# Fitting an antibody to an RNase H domain

A loop glutamate stands out in this site, hydrogen-bonded by both chains of the starting antibody Fv. It belongs to our target, an RNase H type-1 domain-containing protein from unclassified Candidatus Omnitrophota.

Target: MIKVFIDGASGGNPGKAGIGYLIYKGEDLIKKRSFYLGITTNNFAEYMALIFSLIEVLNLKEETCCVYSDSELLCEQINGNYKVRNKNLYPLYILSKHLISFFKQFKINYISRDKNKEADRLAKGIIKDRG

Starting design: VH: QVQLVQSGAEVKKPGSSVKVSCKASGYDVALLSISWVRQAPGQGLEYLGIIEFVFGEANYNEKFKGRVTITADKSTSTAYMELSSLRSEDTAVYYCARLTYMIAGPDESRAVWGQGTMVTVSS VL: DVVMTQSPLSLPVTLGQPASISCRSSQSLVNVEGISRLYWFQQRPGQSPRRLIYEASNRDSGVPDRFSGSGSGTDFTLKISRVEAEDVGVYYCMQSLNNRYTFGQGTKLEIK

Here is the predicted structure of the unmutated complex.
Amino acid sequence: MIKVFIDGASGGNPGKAGIGYLIYKGEDLIKKRSFYLGITTNNFAEYMALIFSLIEVLNLKEETCCVYSDSELLCEQINGNYKVRNKNLYPLYILSKHLISFFKQFKINYISRDKNKEADRLAKGIIKDRG
Amino acid sequence: QVQLVQSGAEVKKPGSSVKVSCKASGYDVALLSISWVRQAPGQGLEYLGIIEFVFGEANYNEKFKGRVTITADKSTSTAYMELSSLRSEDTAVYYCARLTYMIAGPDESRAVWGQGTMVTVSS
Amino acid sequence: DVVMTQSPLSLPVTLGQPASISCRSSQSLVNVEGISRLYWFQQRPGQSPRRLIYEASNRDSGVPDRFSGSGSGTDFTLKISRVEAEDVGVYYCMQSLNNRYTFGQGTKLEIK
């Protein structure tokens, strides 16, 4: 099973934005990444963190993936509990659902921010490096 | 406070099965995994397998594949280890544990061991 | 599977003197992020094991600073700078690569 911890961060809404994620196979950390996104919103960055990490997990050819996010909006939208009305988020939502469809098993879980500190550090760190 | 509390000691006959429980408290079940380790009297530690609660997916030490079954109940935060076709050499203390550091957050990622469950296999 | 070999298997030590335990793996324990997947556990007589060192060199919270871990790749060492009476017990190394955990045989530390 692949476990992924994701975070998107923005220095404003919009502002300088970055993403971070960590990929585990079981309890073994196998990858961590961060990417600068330019100027965008926090919710856009959260979706990009999901999309970037799903592409990377698909390249590992693993069939089972569990994602952990401290974004309640992202988790609820991907789980189908909230509608995606924002025109800038809707294409990212569609792309995310398409990537998810390639997994045999997929789940996204909301976790508190204090359990997602490393993903947050990666996302904020790449923003500071550009600033 | 994170804790792992195991079921009590068992005495079993050869050829039977034993099922040991491990109740976790203080954990988010979405992040919960439990490993099983045994120790025969006067011997070292031996890994049996692990279960990930989120999908109920278990991975086993190949030495025990086919004899050991590890399951989880998310609603009670309880893992179970069942060992079948018991032999005298299966006499051991069976531990549940979180062995490794999974996420950065040193205090929340600490290794925790259950108190152990003595299983005695005798005629 | 990865074979973990400890030496010595028995280690008598005089109180206040240093102790050193070696652990060697049959293959590199370094993952793709450069992290050594090597752990040290202490088991005092009659107790459950407790983790001392994670990822080769990091002490767990509450572990005295007289314990240190070092090494990389295939060769790892646990050191106790000054052995105390409470340090009596069995010490195990463990690897965790690819979610297939294996323990060393254990090193029994005794006071002379």

Every structure and binding change here is a computed prediction, not an observation. Numbering runs sequentially along each chain, without an antibody scheme. Each variant is built on, and compared with, the best so far: the working design.

## Variant 1

Heavy-chain Phe55 nestles among target Met1, Thr64, Cys65, Gln105, Phe106 and Lys107. Should we worry about changing Phe55 to Pro?

Prediction: Yes, binding worsens sharply. No reliable pose emerges. Proline probably cannot cover the ring's surface, and may distort the loop.

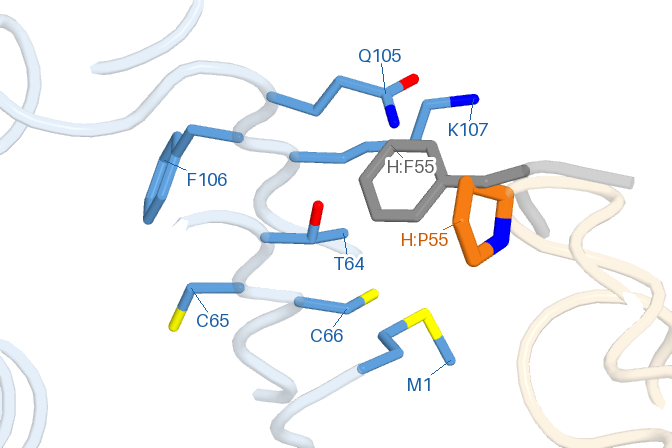
Heavy-chain Phe55 (gray) to Pro (orange), overlaid on the earlier pose, with target residues including Met1 and Phe106 in blue. Each close-up shows one of several predicted models, with close polar atoms joined by dashes; the description keeps to bonds found in a majority of the models.

## Variant 2

Heavy-chain Glu52 touches target Met1 and salt-bridges Lys3, heavy-chain Thr100 hydrogen-bonds target Glu27, and heavy-chain Asp107 lacks steady contact. Which way, if any, do Glu52 to Asp, Thr100 to Val and Asp107 to Glu move binding?

Prediction: Upward, giving a new working design. Asp52 keeps both partners, Val100 rests against target Glu27, and Glu107 stays unengaged, while heavy-chain Val54 loses target Met1. These contacts do not readily explain the gain.

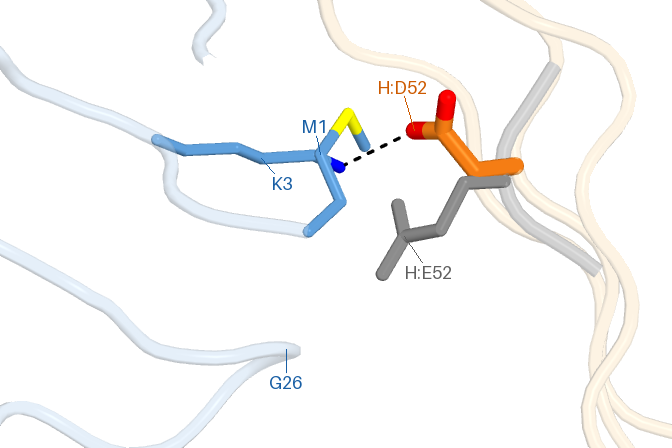
Heavy-chain Glu52 to Asp, beside target Met1 and Lys3.

## Variant 3

Light-chain Asn31 hydrogen-bonds the backbone of target Leu29. What does Asn31 to Met do to binding?

Prediction: It weakens binding greatly, leaving no dependable pose. Methionine's side chain cannot donate that hydrogen bond, a likely cause.

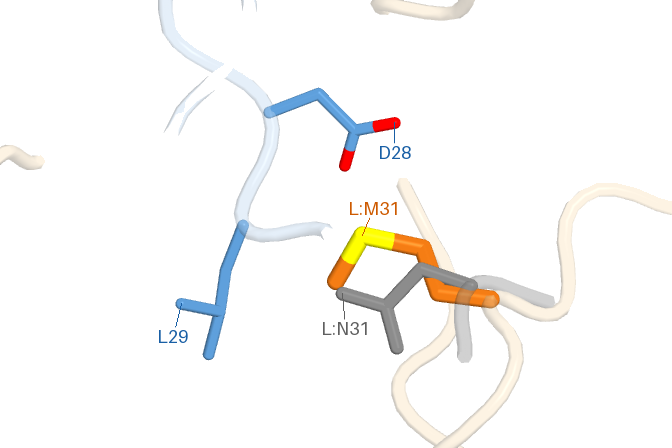
Light-chain Asn31 to Met, overlaid on the earlier pose near target Asp28 and Leu29.

## Variant 4

Heavy-chain Leu31 touches target Phe5, Tyr68, Ile111 and Lys115; heavy-chain Asp52 pairs with target Lys3; heavy-chain Ala104 lies along target residues 116–118, bonding backbone to backbone. Do Leu31 to Phe, Asp52 to Ser and Ala104 to Asn tighten or loosen the grip?

Prediction: They loosen it severely, and placement becomes uncertain. Crowding or a lost salt bridge could be responsible.

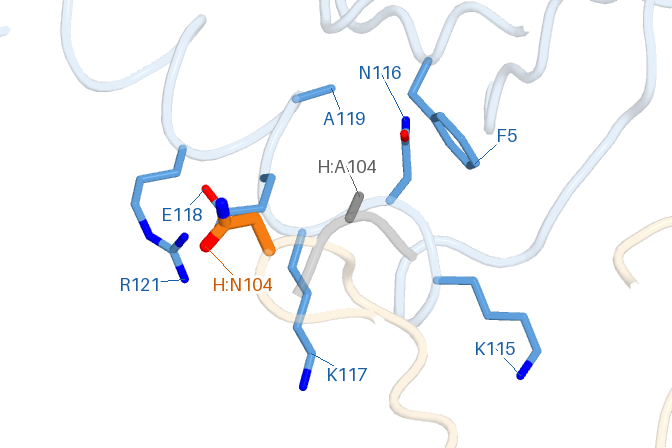
Heavy-chain Ala104 to Asn, overlaid on the earlier pose near target Asn116, Lys117 and Glu118.

## Variant 5

Heavy-chain Asp28 only grazes target Tyr110 and Ile111. Does Asp28 to Val disrupt binding?

Prediction: Yes, badly, with no convincing pose. Such faint contacts cannot explain this; perhaps aspartate supports its own loop's shape.

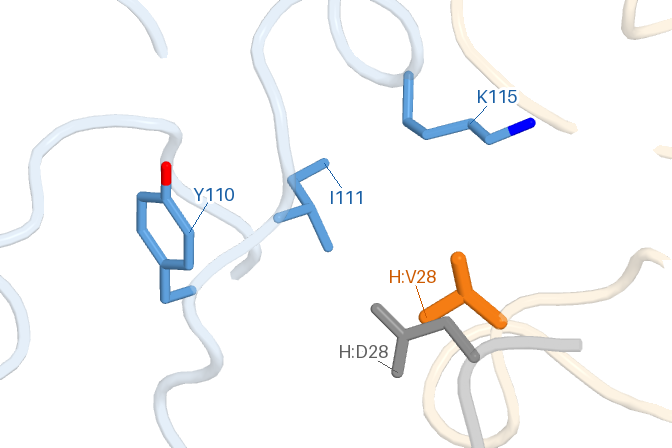
Heavy-chain Asp28 to Val, near target Tyr110 and Ile111.

## Variant 6

Heavy-chain Leu31 sits against the target's Phe5 patch. Light-chain Arg37 and Asn99 hydrogen-bond target Glu27's backbone, and the arginine salt-bridges target Asp28. Are Leu31 to Met, Arg37 to Gly and Asn99 to Ile cause for concern?

Prediction: Yes, binding is far worse. No pose is trustworthy, plausibly because two polar anchors disappear, though methionine may contribute.

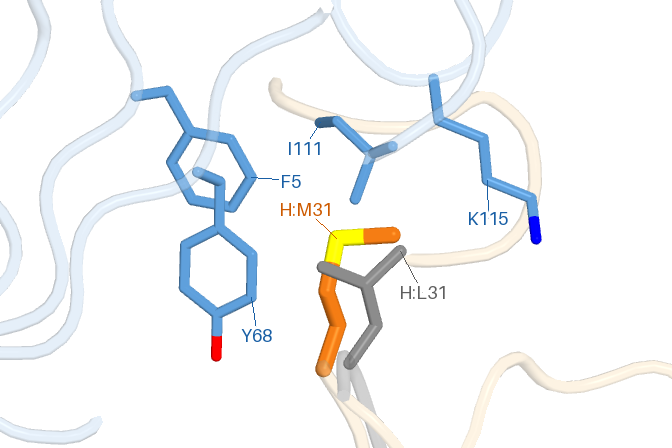
Heavy-chain Leu31 to Met, near target Phe5, Tyr68 and Ile111.

## Variant 7

Heavy-chain Phe55 covers the target's Met1 patch, heavy-chain Tyr101 has no lasting contact, and light-chain Asn31 holds target Leu29's backbone. Where do Phe55 to Pro, Tyr101 to Asp and Asn31 to Ile send binding?

Prediction: Steeply downward, without a settled pose. Judging from variant 1, proline alone could suffice.

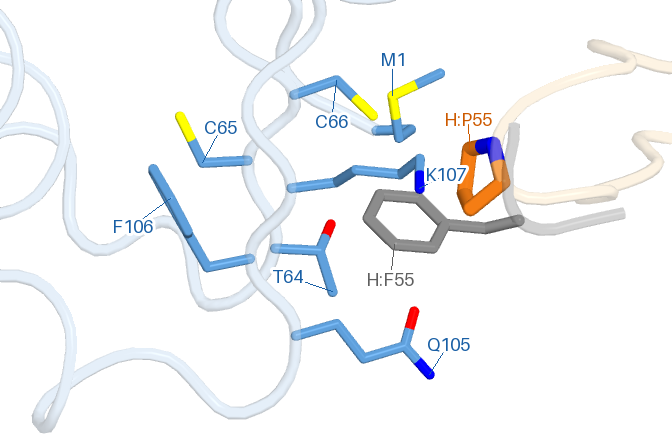
Heavy-chain Phe55 to Pro, near target Met1, Cys65 and Phe106.

## Variant 8

Light-chain Glu33 leans on target Leu29 and Lys32. Does Glu33 to Ile tighten or loosen the hold?

Prediction: It tightens it greatly and enters the working design. Ile33 meets target Leu29 and Ile30, whose hydrophobic side chains probably suit it better than a carboxylate. Elsewhere, heavy-chain Ile103 replaces Ala104 against target Glu118, and heavy-chain Glu108 gains packing with target Lys115.

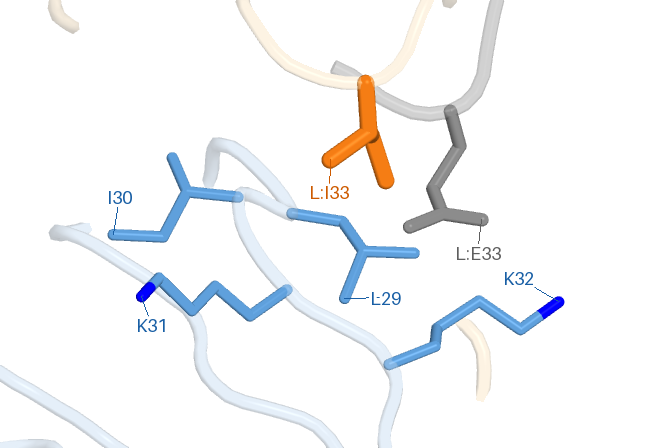
Light-chain Glu33 to Ile, beside target Leu29, Ile30 and Lys32.

## Variant 9

Heavy-chain Ile103 touches target Glu118 and bonds through its backbone to target Tyr24. Heavy-chain Glu108 salt-bridges target Lys115, and light-chain Asn31 hydrogen-bonds target Asp28 and Leu29. Do Ile103 to Tyr, Glu108 to Arg and Asn31 to Asp disturb binding?

Prediction: Yes, severely. Tyr103 reaches target Lys3, Phe5, Tyr24 and Gly26, but Arg108 and Asp31 disengage. Each now shares a former partner's charge, suggesting repulsion.

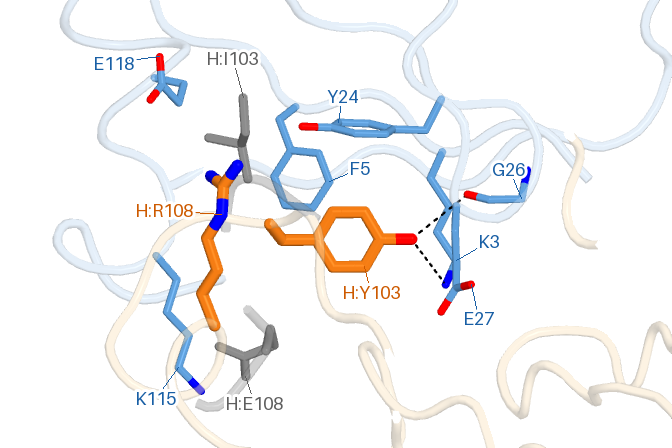
Heavy-chain Ile103 to Tyr and Glu108 to Arg, near target Tyr24 and Lys115.

## Variant 10

Heavy-chain Asp52 meets target Met1 and Lys3, while heavy-chain Val29 and light-chain Leu29 lack stable target contacts. Should Val29 to Ile, Asp52 to Glu and Leu29 to Val worry us?

Prediction: No, binding seems about the same, and the working design stands. These conservative substitutions preserve the salt bridge, and heavy-chain Val54 regains target Met1.

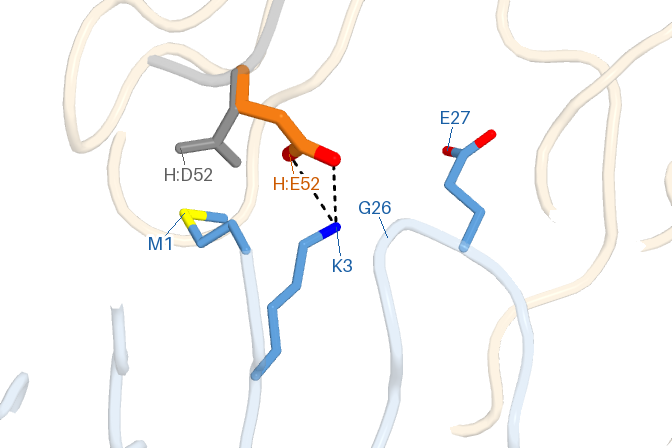
Heavy-chain Asp52 to Glu, beside target Met1 and Lys3.

## Variant 11

Heavy-chain Ile50 touches target Glu27, heavy-chain Phe55 fills its patch, and light-chain Asn31 holds target Asp28 and Leu29. Which way do Ile50 to Asn, Phe55 to Met and Asn31 to Tyr move binding?

Prediction: Far downward, with no credible pose. Losing the ring and the asparagine's hydrogen bonds probably matters, but the effects cannot be separated.

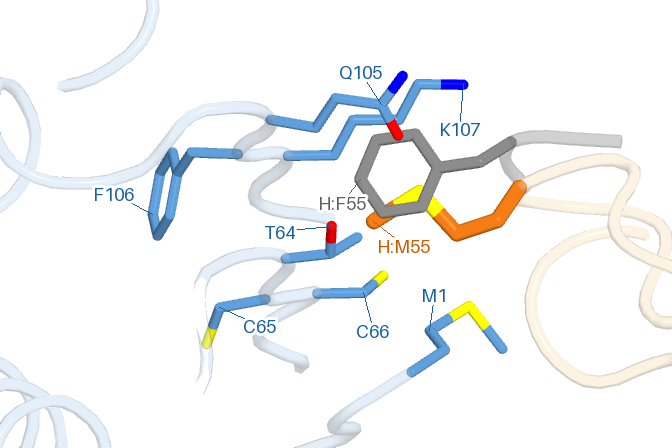
Heavy-chain Phe55 to Met, near target Met1, Cys65 and Phe106.

## Variant 12

Heavy-chain Met102 lies against target Phe5 and Tyr24, and heavy-chain Glu107 now salt-bridges target Lys115. What do Met102 to Leu and Glu107 to Gly do?

Prediction: They weaken binding. Leu102 contacts target Lys3, Tyr24 and Glu27, the salt bridge vanishes, and heavy-chain Ile103 loses its bond to target Tyr24. Lost charge or a shifted loop could explain this.

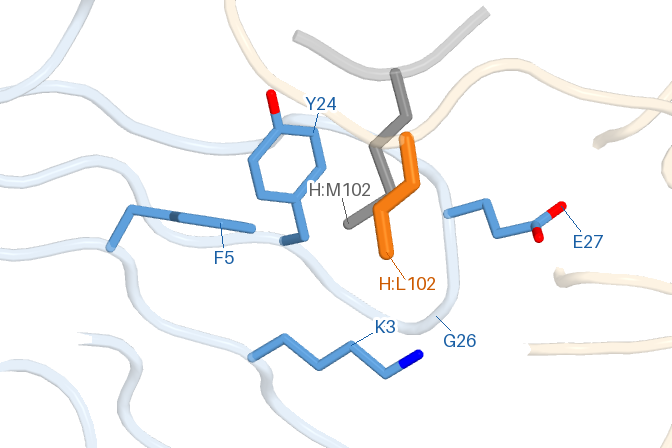
Heavy-chain Met102 to Leu, near target Phe5 and Tyr24.

## Variant 13

Heavy-chain Ile103 engages target Tyr24 and Glu118, while heavy-chain Gly105 skims target Asp114 and Lys115. Do Ile103 to Pro and Gly105 to Leu tighten or loosen the grip?

Prediction: Likely neither, so the working design stays. Pro103 meets target Tyr24, and Leu105 reaches target Phe5. Heavy-chain Ala104 takes over the backbone bond to Tyr24, but heavy-chain Met102 loses Phe5; gains and losses may cancel.

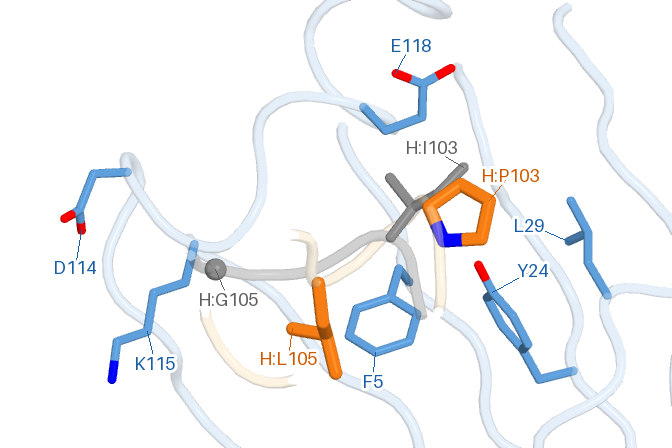
Heavy-chain Ile103 to Pro and Gly105 to Leu, near target Phe5 and Tyr24.

## Variant 14

Heavy-chain Asp52 still meets target Met1 and Lys3, and heavy-chain Gly105 hardly reaches the target. Do Asp52 to Glu and Gly105 to Leu disrupt binding?

Prediction: No, they enhance it, and both are kept. Glu52 retains its partners, while Leu105 replaces heavy-chain Leu31 against target Phe5. Heavy-chain Val54, Arg98 and Ala104 gain contacts with target Met1, Glu27 and Tyr24, respectively. Better packing may help, although neither substitution is tested alone.

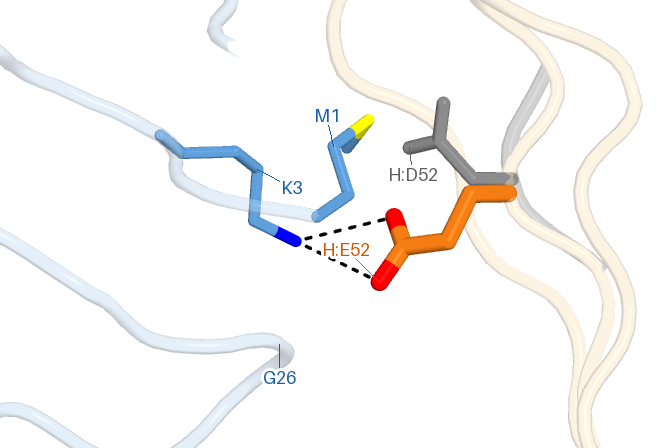
Heavy-chain Asp52 to Glu, beside target Met1, Lys3 and Gly26.

## What does this target want?

Variant 14 is the best overall, with far better predicted binding than the start: VH: QVQLVQSGAEVKKPGSSVKVSCKASGYDVALLSISWVRQAPGQGLEYLGIIEFVFGEANYNEKFKGRVTITADKSTSTAYMELSSLRSEDTAVYYCARLVYMIALPEESRAVWGQGTMVTVSS VL: DVVMTQSPLSLPVTLGQPASISCRSSQSLVNVIGISRLYWFQQRPGQSPRRLIYEASNRDSGVPDRFSGSGSGTDFTLKISRVEAEDVGVYYCMQSLNNRYTFGQGTKLEIK

It carries heavy-chain Thr100 to Val, Gly105 to Leu and Asp107 to Glu, plus light-chain Glu33 to Ile. Heavy-chain position 52 is glutamate again.

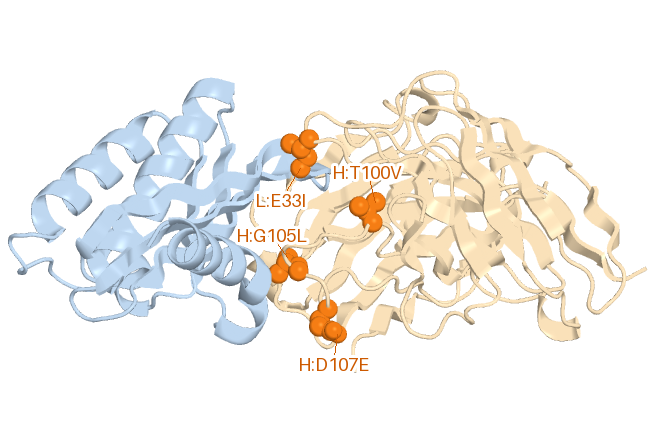
The final complex, with the target pale blue, the binder pale orange and changed side chains as orange spheres.

The predictions favor polar partners around target Glu27 and Asp28, including light-chain Asn31, Arg37 and Asn99. They favor hydrophobic packing too: an aromatic ring at heavy-chain 55, isoleucine at light-chain 33 and, less certainly, leucine at heavy-chain 105. Acids at heavy-chain 52 and 108 complement target Lys3 and Lys115.

They argue against proline at heavy-chain 55, replacing light-chain Asn31, and bringing like charges together. Heavy-chain Asp28 also looks worth keeping, however little of the target it touches.